Reading a minibinder interface on QueE

How does a small helical protein hold on to a surface made largely of loops? This site on 7-carboxy-7-deazaguanine synthase (QueE) from Hyperthermus butylicus mixes exposed backbone with charged and hydrophobic side chains, and a binder must compensate for the water it strips from any polar group. All structures and outcomes here come from computation, not from experiment.

Target sequence: MSRSARRKTSALNTVLRVVEVFASIQGEGPFTGTYSVFVRLAGCNLRCPFCDTRYAWSLEAGKPLGVEELVEEIARYEPSLVVITGGEPLLQRHPLNSLVEGLESLGLRVQLETNGILPAPARDEQLWRVYHVVSPKDVPVRVPGAKLHPSWVDYARATGRAWFKFLVANEQHVREVAEYVAKLGIPRSRVYIMPLTPEKLDMKELLELHSRIASLAVKWRLNFSPRLHLLVQLP

Starting minibinder, 84 residues: SPEDVIEEIAETKEEVWELVAKALEAMRRGKLEKAERYQREALELMRKAAELARRIGHEELEREIRNQIEIIERLIEIIRKARR

Backbone model:
């Protein structure tokens, strides 16, 4: 690339629209319980009715932050894991690759959360080397147009760095997930089922839902993901 | 039938997100004019999907699509600002 083209892409490379940065515990998926810094990026390509982070839907919800400045801020927390989430972080794919590069240069472990509509990382992307938790929204919750991009299955197989997490409310949903992952060739060891939590559950109801879905995970020989941060009342 | 139209909308959205993916790759490679063209194609298709949703009276789906149009419009503005 010419120096002029690099200068233009460098401006795109250096700024992310960020809703919030905060320390907490990763409450979901394979890294549950890990001391983490969360970076919530603005913008989402879905409007899921069950979304608990609706404030991140608009790109305008995020403030522009320089990538180098953001790396320094994250590093000050001394995280065991950096969780990049949102909205849908892959909408800001270009500067996101720069953020990942900065974090990895400091030896920080990175996990991305995505709905999987946009393709998995290419081998020449910095995102290729990080962990991904992919949460498809076409099964069982049936968000229209939310089809998982097939490259995520290929990526998971090639790298071992992707897991698939599904929101379920009942056994019919679990059956649908089992059929879906079998059809796509996703092994059970890469699959998590997680409670689909309605708004305004009290703690008793939340625990009962967790117990029911965990029992189904055992019955169907799938991994269980809690929503631990809800149970312990952390962000 | 309304069900056929809903399926057409879902297929159109899949194509839209493929175009957005191409735009994001073009941006990564410094090809900003190409990135904008892909996003404008994605925008046209999503607008067609909104019209289909309106014609069958599916208000919730139309609202969802219009929110997605706003996302694509903002992505175009980001590219345009970088090209200036």
């Amino acid at each position: 690339m010419s120096r002029s083209a690099r200068r233009k892409t460098s401006a795109l490379n250096t700024v992310l629209r960020v809703v919030e940065v905060f320390a907490s515990i990763q409450g979901e998926g394979p890294f549950t319980g890990t001391y983490s810094v969360f970076v919530r990026l603005a913008g989402c390509n879905l409007r899921c009715p069950f979304c608990d982070t609706r404030y991140a839907w608009s790109l305008e919800a995020g403030k522009p932050l320089g990538v180098e400045e953001l790396v320094e801020e994250i590093a000050r927390y001394e995280p065991s894991l950096v969780v990049i989430t949102g909205g849908e972080p892959l909408l800001q794919r270009h500067p996101l690759n720069s953020l990942v590069e900065g974090l990895e240069s400091l030896g920080l472990r990175v996990q991305l959360e995505t709905n999987g509509i946009l393709p998995a990382p290419a081998r020449d992307e910095q995102l290729w080397r990080v962990y991904h938790v992919v949460s498809p929204k076409d099964v069982p919750v049936r968000v229209p147009g939310a089809k998982l991009h097939p490259s995520w299955v290929d990526y998971a197989r090639a790298t071992g760095r992707a897991w698939f997490k599904f929101l379920v409310a009942n056994e019919q949903h679990v059956r649908e997930v089992a059929e879906y992952v079998a059809k796509l060739g996703i092994p059970r060891s890469r699959v998590y089922i997680m409670p689909l939590t309605p708004e305004k559950l009290d703690m008793k109801e939340l625990l009962e839902l967790h117990s029911r879905i965990a029992s189904l995970a055992v019955k169907w020989r799938l991994n269980f993901s809690p929503r631990l941060h809800l149970l312990v009342q952390l962000p | 039938s309304p069900e056929d139209v809903i399926e057409e909308i879902a297929e159109t959205k899949e194509e839209v997100w493929e175009l957005v993916a191409k735009a994001l790759e073009a941006m990564r490679r410094g090809k900003l004019e190409k990135a904008e063209r892909y996003q404008r194609e994605a925008l046209e298709l999503m607008r067609k999907a909104a019209e289909l949703a309106r014609r069958i009276g599916h208000e919730e789906l139309e609202r969802e699509i219009r929110n997605q149009i706003e996302i694509i419009e903002r992505l175009i503005e980001i590219i345009r600002k970088a090209r200036r």

Each mutant is compared with the parent sequence, meaning the best design up to that point.

1. Should E64M be made, recognition of the target is predicted to deteriorate sharply. Glu64, on binder helix 3, lies against target Arg47, and with methionine there the binder has no reliable placement. Methionine offers similar reach without the charge, suggesting that an acid is useful beside this arginine. The parent sequence stands.

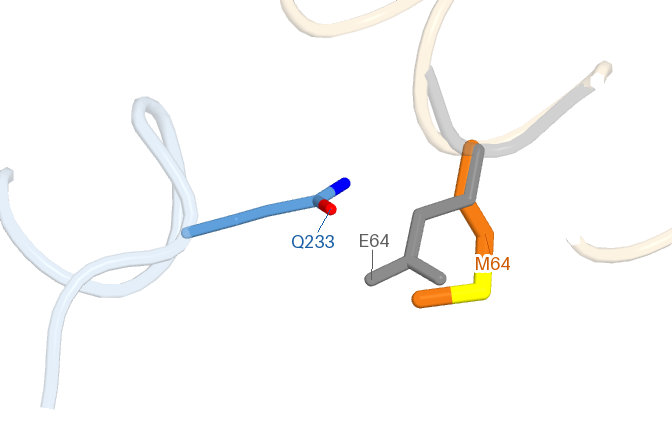
E64M near target Gln233, with the binders superimposed, the old side chain gray, the new one orange and the target blue. The close-ups each come from a single predicted structure, whose polar contacts are dashed; the discussion ignores those that don't recur across predictions.

2. The K13Y/A82K mutant looks like a far worse binder than the parent sequence in the predictions. Lys13, on binder helix 1, originally rests on target Gly145, while Ala82, on helix 3, has no lasting contact. The mutant cannot be placed with confidence, so contacts cannot tell us which mutation does the damage. Both are dropped.

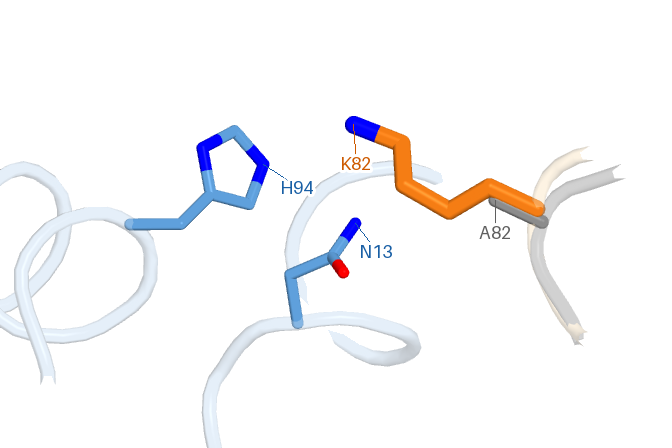
A82K with target Asn13 and His94, the old binder overlaid on the new.

3. For the binder, A10P/K13N probably means weaker predicted binding. Pro10 loses alanine's faint contact with target Gly145, although Asn13 adds a hydrogen bond to that glycine's backbone. Elsewhere, contacts form with target His94, while binder Leu24 leaves target Arg93 and binder Ile71 leaves target Leu59. Proline lacks a backbone amide hydrogen and may disturb helix 1, but its effect is not isolated. Neither mutation is kept.

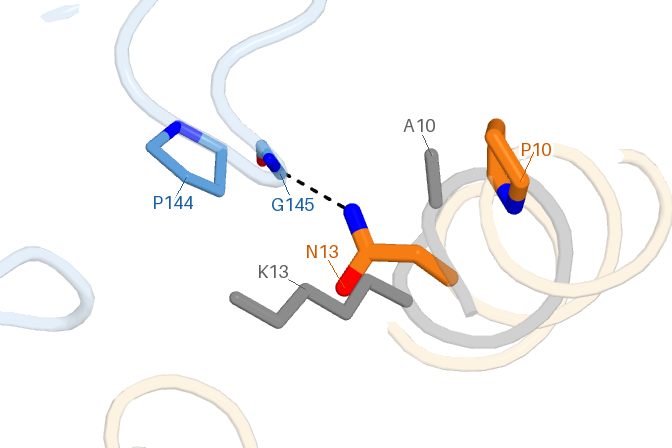
A10P/K13N beside target Pro144 and Gly145.

4. Should A10Y/A82I be introduced, recognition is expected to deteriorate. Both larger side chains find partners, Tyr10 on target Pro144 and Ile82 on target His94. However, the binder shifts, separating its Lys13, Glu14 and Trp17 from target Gly145, Lys147 and Ile117, respectively. The new contacts apparently fail to repay those losses, and the parent sequence stays.

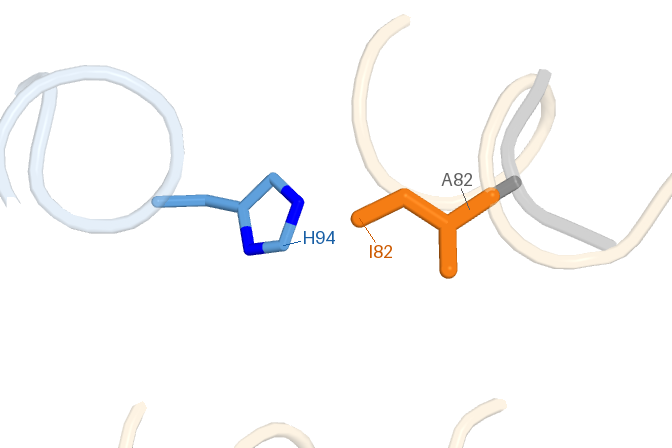
A82I and target His94, with the two binders superimposed.

5. The A10S/K13L mutant looks, by calculation, like a better binder than the parent sequence. Where alanine only grazes the target, Ser10 touches Pro144 and hydrogen-bonds to Arg142 and the Gly145 backbone. Leu13 keeps lysine's contact with Gly145, while binder Glu18 loses its hydrogen bond to target His149. A small hydroxyl and a nonpolar neighbor plausibly suit this loop, though the credit cannot be divided. Both mutations enter the parent sequence.

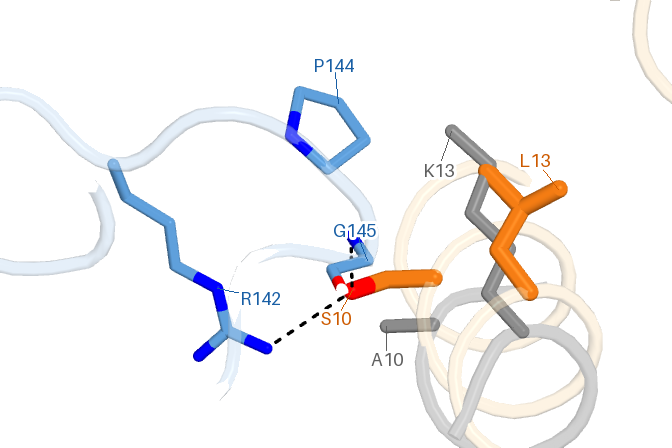
A10S/K13L alongside target Arg142, Pro144 and Gly145.

6. In the binder, I71F makes predicted binding worse. Ile71, on helix 3, sits against target Gly43 and Leu59. Phenylalanine keeps both and reaches target Leu91, but binder Glu64 loses touch with target Arg47. The rigid ring may fit only at its neighbors' expense, so isoleucine remains.

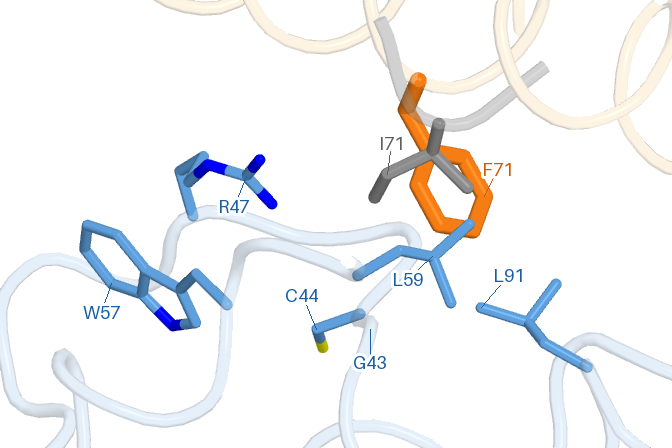
I71F among target Gly43, Cys44, Arg47, Trp57, Leu59 and Leu91.

7. Should I71R be made, modelled recognition deteriorates severely. Isoleucine's packing against target Gly43 and Leu59 gives way to a complex with no dependable arrangement. A likely reason is the cost of burying a charge in a largely nonpolar patch. The mutation is discarded.

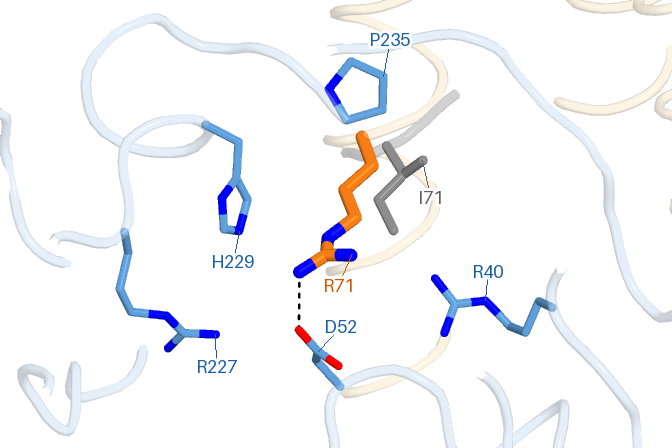
I71R with target Arg40, Asp52, Arg227, His229 and Pro235, the binders overlaid.

8. The I71M mutant looks like a slightly better binder than the parent sequence, as modelled. Met71 retains target Gly43 and exchanges Leu59 for Cys44 and Leu91. Its flexible, unbranched chain may follow this surface more easily than isoleucine or phenylalanine, while avoiding arginine's charge. Met71 is carried forward.

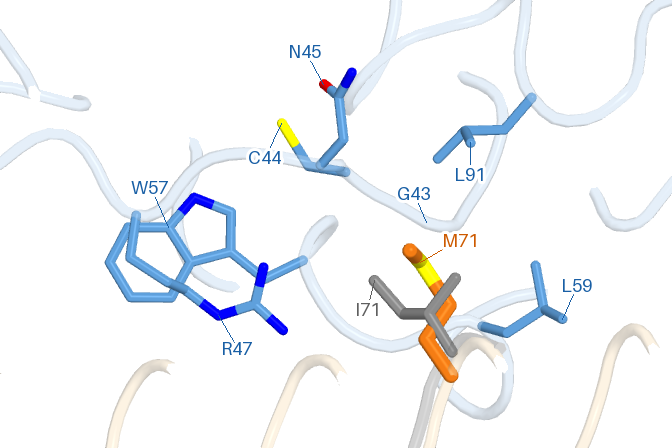
I71M among target residues including Gly43, Cys44, Leu59 and Leu91.

9. For the binder, E7V means much weaker predicted binding. Glu7, on helix 1, forms a salt bridge with target Arg142, whereas the valine mutant finds no convincing position on the target. Losing the charge pair is a plausible cause, and valine's low helix propensity may contribute. Glu7 stays.

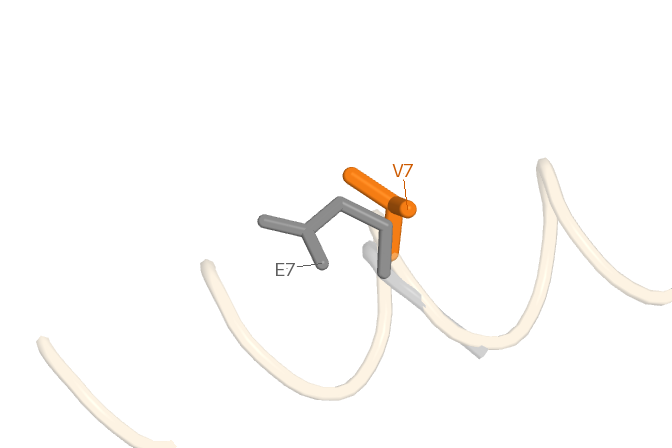
E7V with the binders superimposed and no target residue near enough to draw.

10. Should N67D be made, recognition is predicted to improve. Asn67, on binder helix 3, only brushes target Arg47, but aspartate forms a salt bridge with it. Binder Leu61 also gains contact with target Pro144. Because asparagine and aspartate are nearly the same shape, charge is the likely explanation. Asp67 joins the parent sequence.

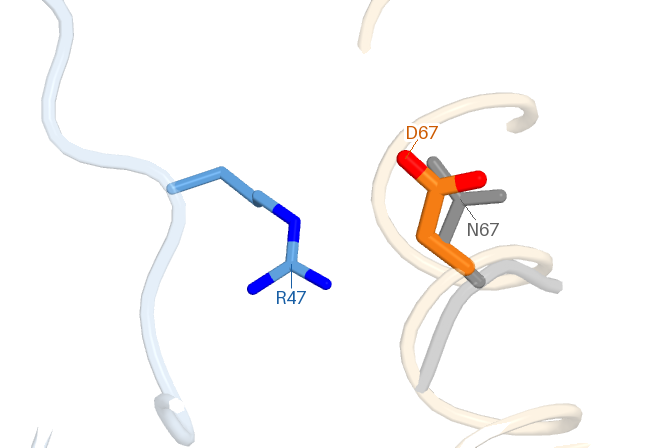
N67D beside target Arg47.

11. The M27E/Q68Y mutant looks like a better binder than the parent sequence in the calculations. On helix 1, Met27 skims target Leu12 and His94, whereas Glu27 settles against Leu12. On helix 3, Gln68 hydrogen-bonds to the backbone of target Cys44 and Asn45; Tyr68 instead lies along Asn45, Leu46 and Arg47 and bonds to the Arg47 backbone. Broader coverage of this loop may help, but neither mutation is tested alone. Both are kept.

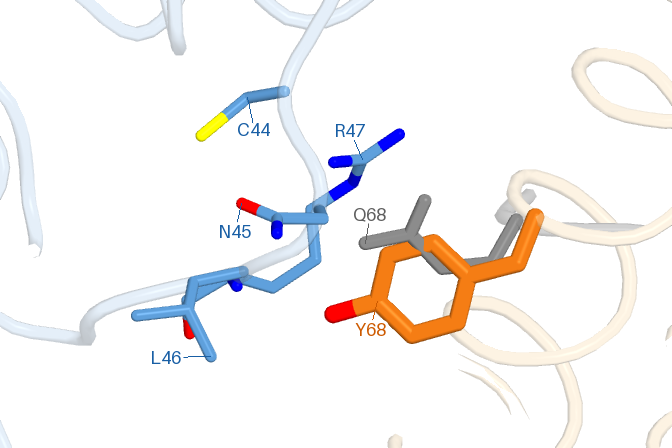
Q68Y with target Cys44, Asn45, Leu46 and Arg47.

12. In the binder, W17L/L24M makes computed binding far worse. On helix 1, Trp17 contacts target Asn45 and Ile117 and hydrogen-bonds to the Asn45 backbone, while Leu24 nestles against target Leu91, Arg93 and Leu118. The mutant has no trustworthy binding geometry. Leucine cannot replace tryptophan's broad ring or its hydrogen bond, although the change at 24 could also be responsible. The parent sequence is retained.

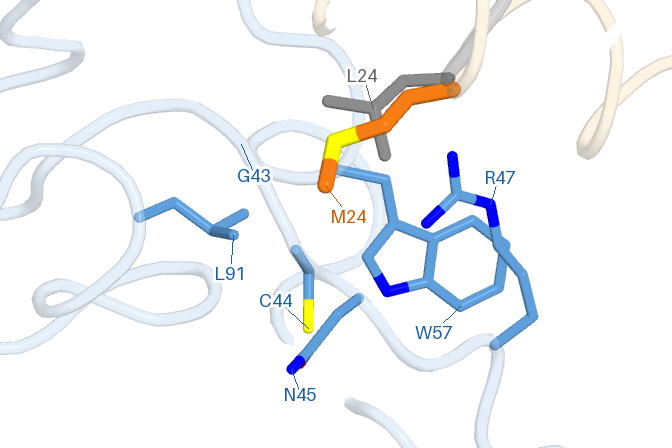
L24M with target residues including Cys44, Asn45 and Leu91, the binders overlaid.

13. Should A82N be made, recognition is expected to continue essentially unaltered. Ala82 now touches target Leu12, and asparagine gives up that contact. Elsewhere, binder Ser10 regains a hydrogen bond to target Arg142, and binder Met71 trades target Leu59, which it touches in the current parent sequence, for Gly43. Position 82's contact seems dispensable, and the mutation is not adopted.

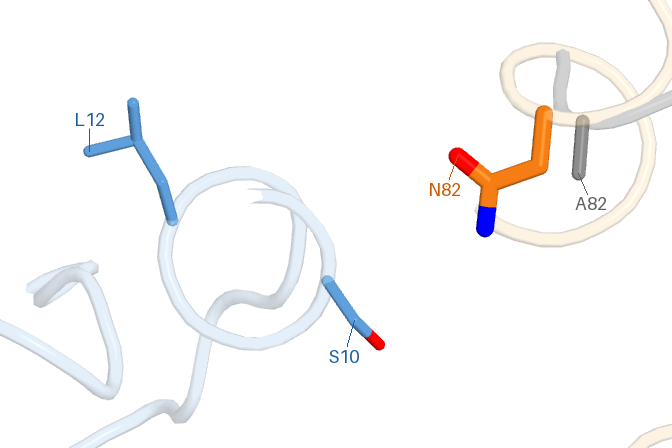
A82N near target Ser10 and Leu12.

14. The D67L mutant looks, in prediction, like a far worse binder than the parent sequence. The salt bridge to target Arg47 disappears, and the binder sits differently, with Leu67 against target Arg17, Leu59 and Glu60. Together with N67D, this suggests that the charge pair helps position helix 3. Asp67 stays.

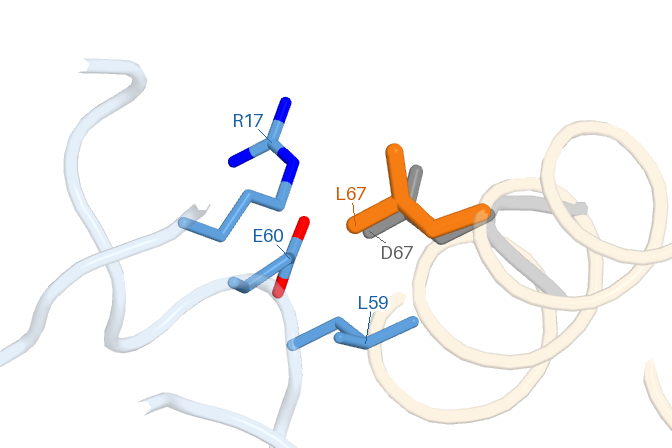
D67L with target Arg17, Leu59 and Glu60, the binders superimposed.

15. For the binder, S10Y makes no appreciable difference to predicted binding. Tyrosine loses serine's hydrogen bond to the target Gly145 backbone, keeps contact with Pro144 and leans on Arg142. Added packing may offset the lost bond, so position 10 apparently need not be small. Ser10 is retained.

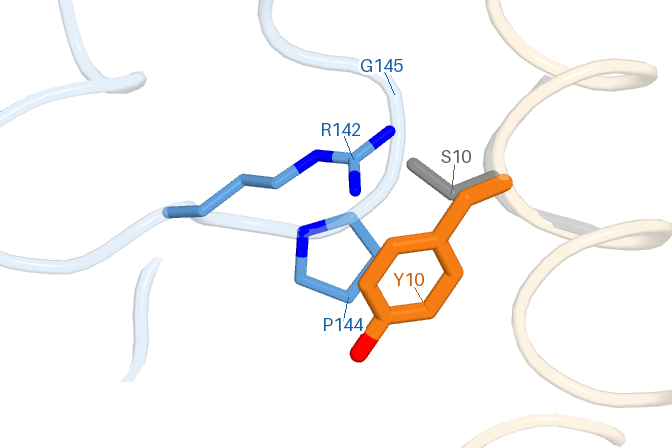
S10Y beside target Arg142, Pro144 and Gly145.

The best design overall is mutant 11, which carries A10S/K13L/M27E/N67D/Q68Y/I71M. Its interface is confidently modelled, and it is predicted to bind far better than the starting design.

Final sequence: SPEDVIEEISETLEEVWELVAKALEAERRGKLEKAERYQREALELMRKAAELARRIGHEELEREIRDYIEMIERLIEIIRKARR

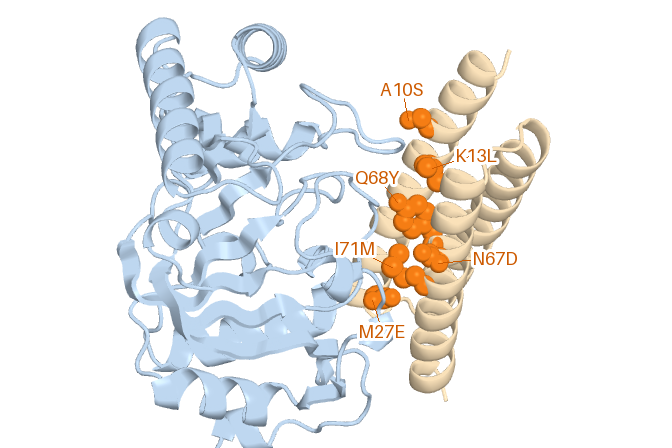
The final complex, with the target pale blue, the binder pale orange and side chains that differ from the start as orange spheres.

On binder helix 3, the predictions favor acids at 64 and 67 facing target Arg47, and a flexible hydrophobic residue at 71 against target Cys44, Leu59 and Leu91, with methionine slightly ahead of isoleucine. Tyr68 covers the target loop from Asn45 to Arg47 and is favored jointly with Glu27.

On helix 1, they favor an acid at 7, which can pair with target Arg142, and Ser10 with Leu13 against target Pro144 and Gly145, though tyrosine serves about as well at 10. The aromatic Trp17 and aliphatic Leu24 are best kept together. Salt bridges from binder Arg28 and Arg74 to target Asp124 and Glu60 also feature in the model, but no mutation tests them.

The predictions argue against replacing the acids at 7, 64 or 67 with nonpolar residues, putting arginine or phenylalanine at 71 and, more tentatively, introducing proline into helix 1. They favor side chains that complement the local charge and shape without displacing the rest of the interface.